Editing a minibinder against a bacterial hydrolase

The target is L-2-amino-thiazoline-4-carboxylic acid hydrolase from Lachnospiraceae, or possibly one domain of it: MSEERMGNERETQINRNAIGHRAAWMGLIYEEAVKAGMDIEDVMRKAIAKRGEKDGEKFRARCEDTSDLSSFREVFLDDLGMSTFDMEVDECTADDLKIQFHYCPLLAAWKDLGMDDGQCAKLCDIAMDGDRNIASAMGLKFDLNGAIAEGCATCRLHFHK

The starting design is a helical minibinder of 91 residues: NPFTIEEVAEVIQSDIRRSEEVLARAAGAGSKDDAMLLLASGVEYFGDQAANLRKVLGARSDANDYAYNLLAEFEQLIAELRARYDELERQ

Computed backbone of the complex, before any changes:
Amino acid sequence: MSEERMGNERETQINRNAIGHRAAWMGLIYEEAVKAGMDIEDVMRKAIAKRGEKDGEKFRARCEDTSDLSSFREVFLDDLGMSTFDMEVDECTADDLKIQFHYCPLLAAWKDLGMDDGQCAKLCDIAMDGDRNIASAMGLKFDLNGAIAEGCATCRLHFHK
Amino acid sequence: NPFTIEEVAEVIQSDIRRSEEVLARAAGAGSKDDAMLLLASGVEYFGDQAANLRKVLGARSDANDYAYNLLAEFEQLIAELRARYDELERQ
Repeated sequence: MSEERMGNERETQINRNAIGHRAAWMGLIYEEAVKAGMDIEDVMRKAIAKRGEKDGEKFRARCEDTSDLSSFREVFLDDLGMSTFDMEVDECTADDLKIQFHYCPLLAAWKDLGMDDGQCAKLCDIAMDGDRNIASAMGLKFDLNGAIAEGCATCRLHFHK
Repeated sequence: NPFTIEEVAEVIQSDIRRSEEVLARAAGAGSKDDAMLLLASGVEYFGDQAANLRKVLGARSDANDYAYNLLAEFEQLIAELRARYDELERQ
């Protein structure tokens, strides 16, 4: 029995709950802003992009070889993150990192709040500005090739040169 | 939709394997509490995944019996996770 996997399960639930809590704040702030007649999307995207840039700078600083996406994978994907989103790595080469997320705790939180499909898709895309800006800070391109919130089977993330 | 029906089926096959792993880990867990955590966790998030996949297949004109049979297998595994959790809870 792997003790790391068992302890990782408890940490996974804590992490999913923490992510869900912040996602609920994000969703409710968005809803209240819309009710107040405010166009808050640009503000939200700027804030999330700034966080993603800072996270990406930290990942870049920790990469053993920033020209090799296997190095990026080692700092970007840890066991906790992979279990939290039930991730599957489809490809990892020097040039390409392709990941599928089978579960999204943010989406789960928005659905629990009763948000409709359109709201969930919008919030999901806004949240992805984090990953887009991690990629930018790494000097990488980013494609989102499907999202659960948009009616897909998984979220497909592609980081590449 | 950027997913082919074959890719959706592959996702369901992966989810079947992942749910089978949870059953095995729960069976080999060192305590009742550890087993119940694994099972409850799996019921929650695989339940969400199965519901999404049923919605995905229902929206597609190219959904086929093979994909629906895979989804039914996945849903049966989730029911087994729930049944195992309920059994442990009664002990």

Every structure here is computed, and every effect on binding is a prediction rather than a measurement.

The site runs from a helical face of the target (E9, R10, Q13, R16), past D86, E88, H102 and Y103, to a loop bearing C152, A153 and T154, with R156 on the adjoining strand. The binder meets it with its N-terminal loop and first two helices. Each mutant is built on the running best and compared with it.

1. The N1S and R18E variant of the binder is predicted to lose much of its affinity. It has no dependable docked structure, so we can only reason from the starting contacts. Binder N1 merely grazes target G151 and C152. R18, on helix 1, lies against target D86, forms a salt bridge with it and hydrogen-bonds to the backbone of M87. A glutamate there would face the acidic D86 and E88, which makes repulsion a plausible cause, although the edits are not separated. The starting design remains the running best.

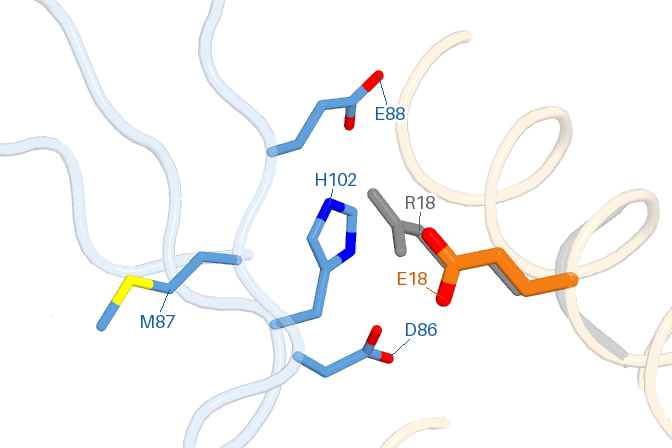
R18E, with the mutant laid onto the earlier pose near target D86, M87, E88 and H102; the old side chain is gray, the new one orange and the target's residues blue. The close-ups each come from a single predicted structure, whose polar contacts are dashed; a bond that most other predictions lack is treated as absent in the text.

2. V11Y with D34I likely disfavors complex formation strongly, and again the model cannot place the binder with confidence. V11, on helix 1, normally rests on target A153 and T154, where a tyrosine ring may be too large. D34, on helix 2, touches target M6 and pairs with R10, a charge interaction that isoleucine cannot supply. Either edit could be responsible, and both are dropped.

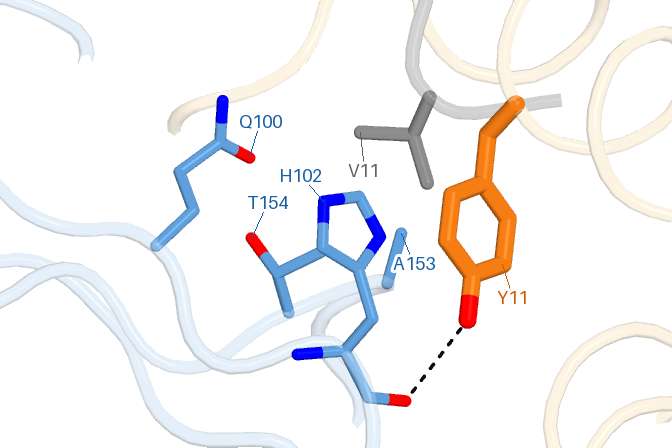
V11Y beside target Q100, H102, A153 and T154.

3. Per the model, D15E with K55R probably boosts affinity for the target. The longer acid at binder position 15 keeps the hydrogen bond to target H102 and still sits near the like charge of D86. On helix 2, K55 had a salt bridge to target D117, whereas R55 has no lasting partner. Elsewhere, binder R18 trades the M87 backbone for contact with H102, R25 pairs with target E9, and L37 leaves E9 and R10. The gain may come from these shifts, since the contacts at the edited positions do not explain it. Both edits enter the running best.

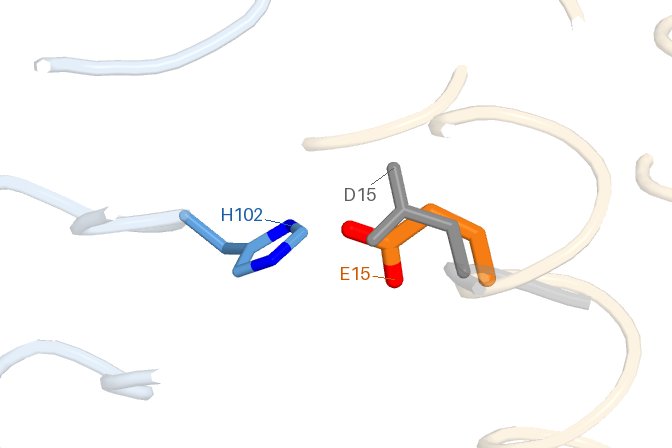
D15E next to target H102.

4. The R18S and L53D variant is expected to lose affinity heavily, and no reliable pose emerges. In the running best, R18 bridges to target D86 and E88 and both touches and hydrogen-bonds to H102; serine is too short and lacks the charge to do the same. L53, on helix 2, covers target A153, and an aspartate would press a charge against that methyl group. Both changes look costly, but their shares are unknown. Neither is kept.

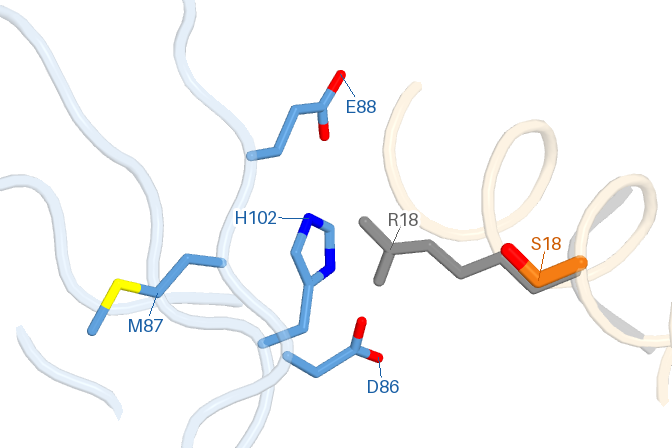
R18S, with the mutant superposed on the earlier pose, near target D86, M87, E88 and H102.

5. E7Y with N52F likely works strongly against complex formation, leaving the binder without a trustworthy placement. E7, on helix 1, gives up the charge it needs for its salt bridge to target R156. N52, on helix 2, only brushes target I148, C152 and A153, but a light contact need not mean there is room for a phenyl ring. Lost charge pairing, crowding or both could account for the result, and the pair is discarded.

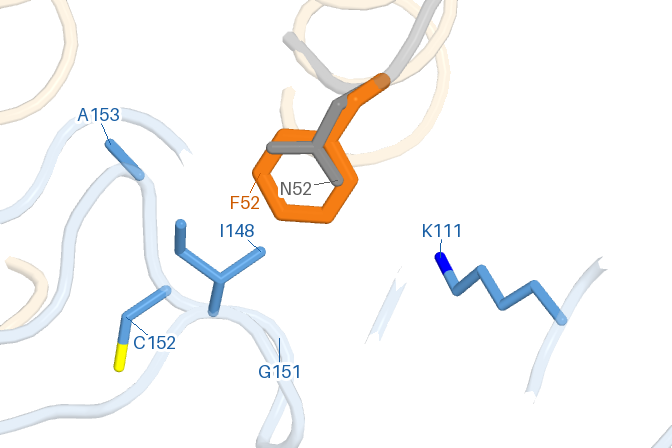
N52F, with the mutant laid onto the earlier pose, among target K111, I148, G151, C152 and A153.

6. In the model, V11I with R25W probably lowers affinity for the target. I11 keeps its contact with target T154 but loses A153. At position 25 on helix 1, tryptophan lies across target R5, M6 and E9, removing both the arginine's unfavorable approach to R5 and its salt bridge to E9. Binder R18 also leaves H102. New salt bridges from binder D34 to R10 and R55 to D117 evidently do not compensate, perhaps because helix 1 is less well seated. The running best is unchanged.

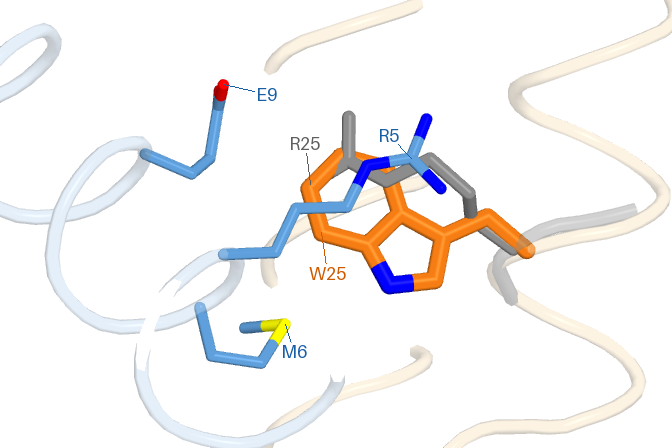
R25W near target R5, M6 and E9, with the old binder laid onto the new pose.

7. The Y45R variant is predicted to gain affinity. Y45, on helix 2, lay against target R16, D86 and Y103 and donated a hydrogen bond to D86. Arginine preserves the packing on Y103 and forms salt bridges to E9 and D86, at the price of approaching R16. Nearby contacts adjust, with binder E15 settling against H102 and R25 letting go of E9. As this is a lone edit, the credit is its own, and the likely reason is that pairing with the acids outweighs the repulsion from R16. Y45R is carried forward.

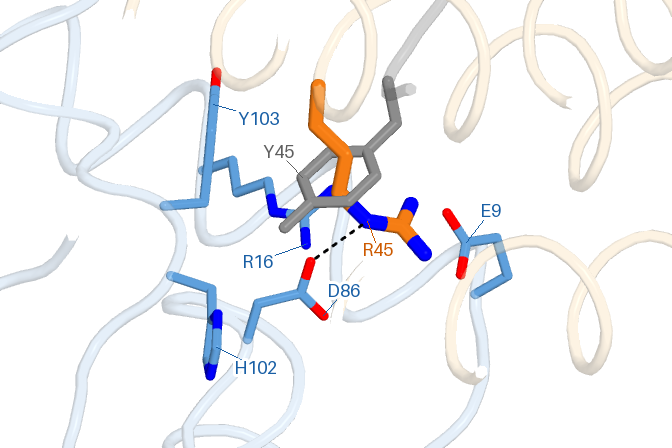
Y45R among target E9, R16, D86, H102 and Y103.

8. R25Q with R45E likely disfavors complex formation. By now R25 only skims target E3 and E9, and glutamine holds no contact there. E45 still lies on target Y103 and gains a salt bridge to R16, but it forfeits the pairing with E9 and brings its negative charge up against D86. Binder S41 also loses a hydrogen bond to R16, and V56 comes off C152. Taken with the tyrosine and arginine results, this suggests that position 45 does better serving the target's acids than serving R16, though R25Q may contribute. Neither edit survives.

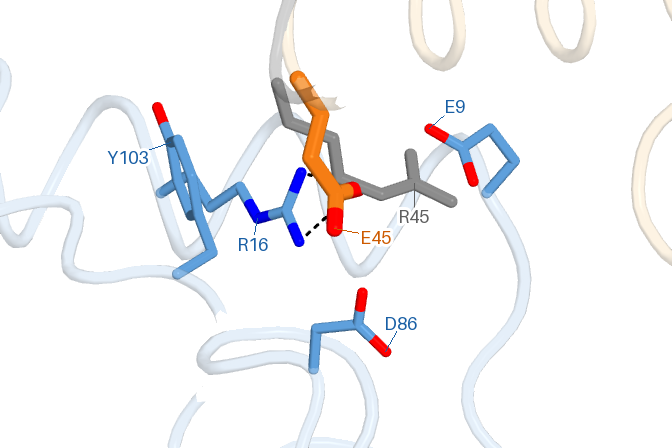
R45E beside target E9, R16, D86 and Y103.

9. According to the model, S14P with E15M probably reduces affinity. Proline removes the hydrogen bond from binder S14 to target E88 and, lacking a backbone NH, may also strain helix 1. Methionine still leans on target H102 but no longer hydrogen-bonds to it. Binder Q49 shifts from the A153 backbone toward D86 and H102, which apparently does not make up for the lost polar contacts. The running best stands.

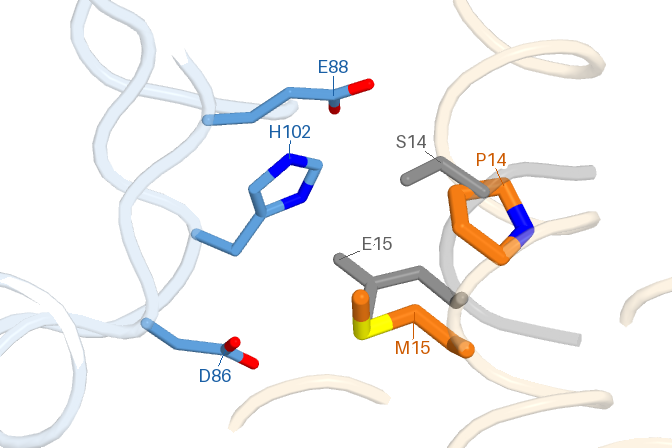
E15M and S14P near target D86, E88 and H102.

10. The D34E variant is expected to keep about the same affinity. Binder D34 has a salt bridge to target R10, and the longer glutamate holds no consistent contact. That bridge has come and gone in earlier mutants, so it is probably a peripheral interaction worth little. The edit is not adopted.

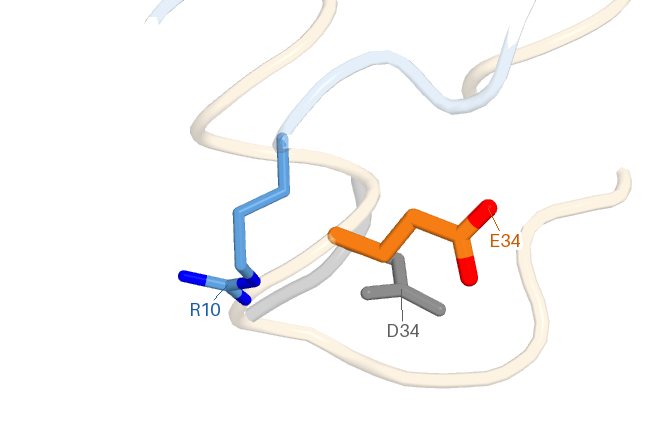
D34E and target R10.

11. E73R likely leaves complex formation unaffected. The position is on the binder's helix 3, and neither side chain engages the target. Binder R18 loses its salt bridge to target D86 in this model without an evident penalty, which suggests that this particular bridge is dispensable. The running best keeps E73.

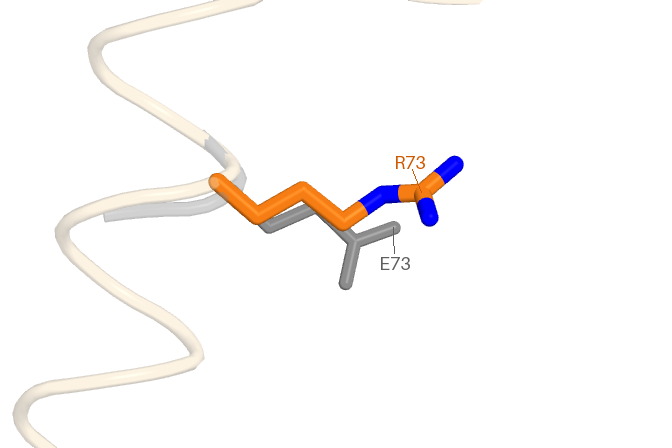
E73R, with no target residue close enough to be drawn.

12. Per the model, F3V with L53Y probably cuts affinity sharply. F3, in the binder's N-terminal loop, spreads over target C152, A153, T154 and R156, whereas valine reaches only R156. Neighboring P2 loses its packing on N145 and C152 and its backbone hydrogen bond to R156. Y53 still touches target A153, though its bulk may disturb the fit. The contacts point toward a loosened N-terminal anchor, but F3V is not tested alone. Both edits are set aside.

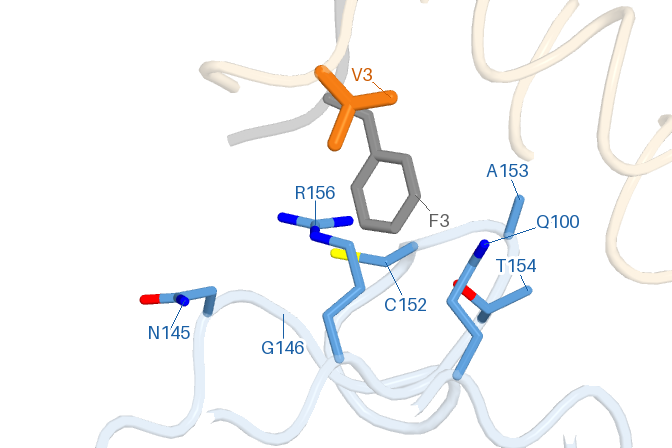
F3V against target Q100, N145, G146, C152, A153, T154 and R156.

13. The R18L and R25L variant suffers a large predicted loss of affinity. L18 abandons target D86 and the M87 backbone and just grazes R5, while L25 finds target M1 and M6. The damage spreads: binder S14 loses E88, E15 no longer lies against H102, and P2 loses its hydrogen bond to R156. Acidic, small and hydrophobic replacements for R18 have all fared badly, each alongside another edit, so I infer that this polar patch favors a long side chain that donates hydrogen bonds. The mutant is not kept.

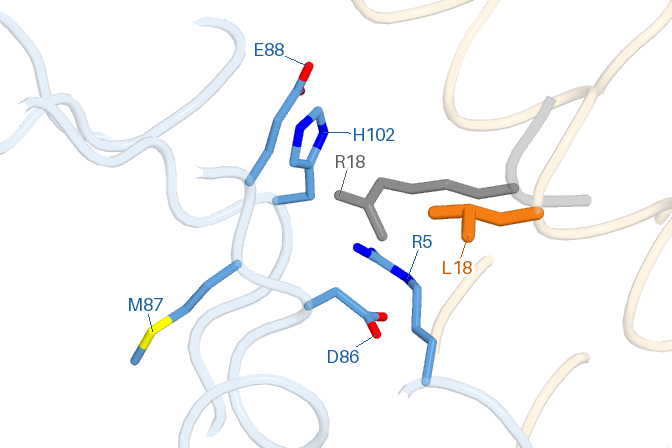
R18L near target R5, D86, M87, E88 and H102.

14. E20R likely makes no difference to complex formation. Although it sits on the binder's helix 1, position 20 has no sustained contact with the target as either residue, so the charge reversal presumably has little to act on. E20 stays.

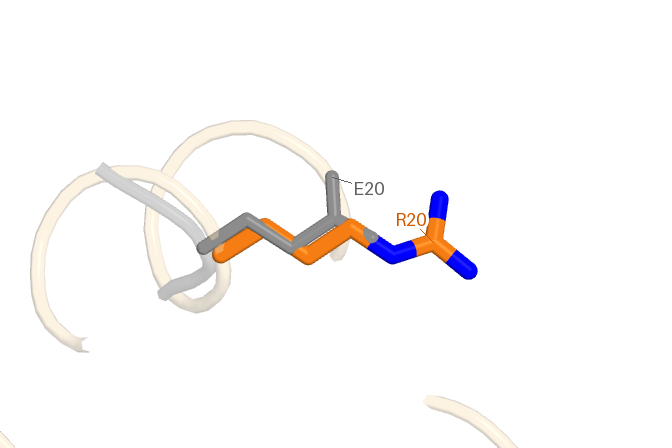
E20R, which has no target residue near enough to show.

15. By the model's estimate, N1Q probably does not alter affinity. Binder N1 only brushed target G151 and C152. Q1 makes a backbone hydrogen bond to R156, while P2 loses its own and lifts off N145 and C152. The tip of the chain seems able to rearrange at little cost, which hints that P2's contacts matter less than F3's. The edit is not taken up.

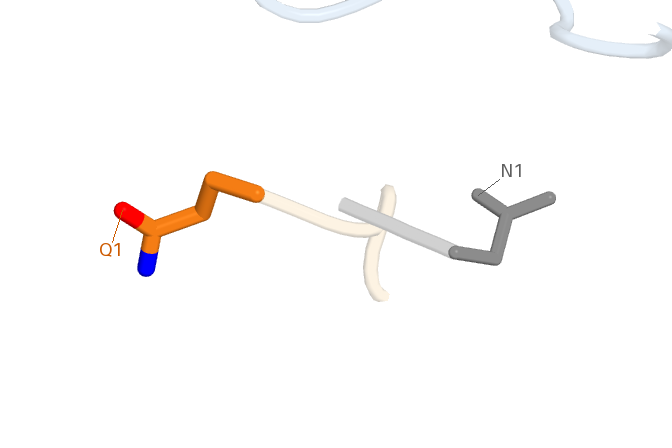
N1Q, with the old binder laid onto the new pose and no target residue close enough to be drawn.

16. The E15D and E73R variant gains affinity in the prediction. Back as the original aspartate, binder position 15 both hydrogen-bonds to and rests on target H102, just as glutamate did, and R73 stays clear of the target. Binder R45 now packs against R16, while R18 loses its salt bridge to D86 and its bond to the M87 backbone. Since E73R alone was neutral on the same background, the shorter acid probably makes the difference, alone or together with R73, though the contacts do not show why. Both edits are kept.

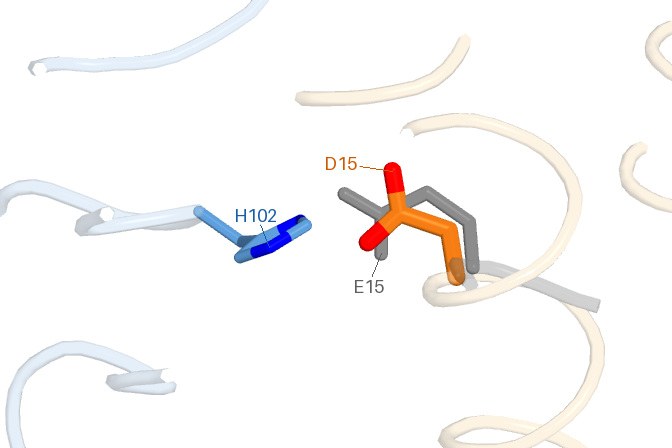
E15D beside target H102.

This last mutant is the overall best. It differs from the start by Y45R, K55R and E73R, has a confidently modelled interface, and is predicted to bind far better: NPFTIEEVAEVIQSDIRRSEEVLARAAGAGSKDDAMLLLASGVERFGDQAANLRRVLGARSDANDYAYNLLARFEQLIAELRARYDELERQ

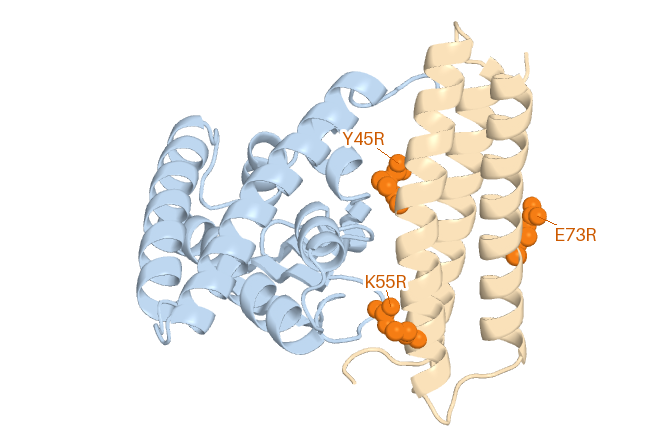
The whole final complex, with the target pale blue, the binder pale orange and the side chains that differ from the start as orange spheres.

The predictions favor a binder that covers the target's C152–T154 loop with closely fitted nonpolar side chains: aromatic F3, compact V11, and L53 and V56. Around these, they favor keeping an acid at binder position 7 for target R156, a small hydroxyl at 14 for E88, an acid at 15 for H102 (aspartate in the final setting), and arginine at 18 against D86 and H102. The clearest single gain is arginine at 45, lying on Y103 and pairing with D86. Binder S41, Q49 and N52 add hydrogen bonds, and L37 and L38 rest on the target's helical face, while positions 1, 20, 34 and 73 tolerate the lone edits tried. Judging from paired edits, the predictions discourage acids at 18, 45 or 53, larger side chains at 11 or 52, a smaller one at 3, and proline within helix 1.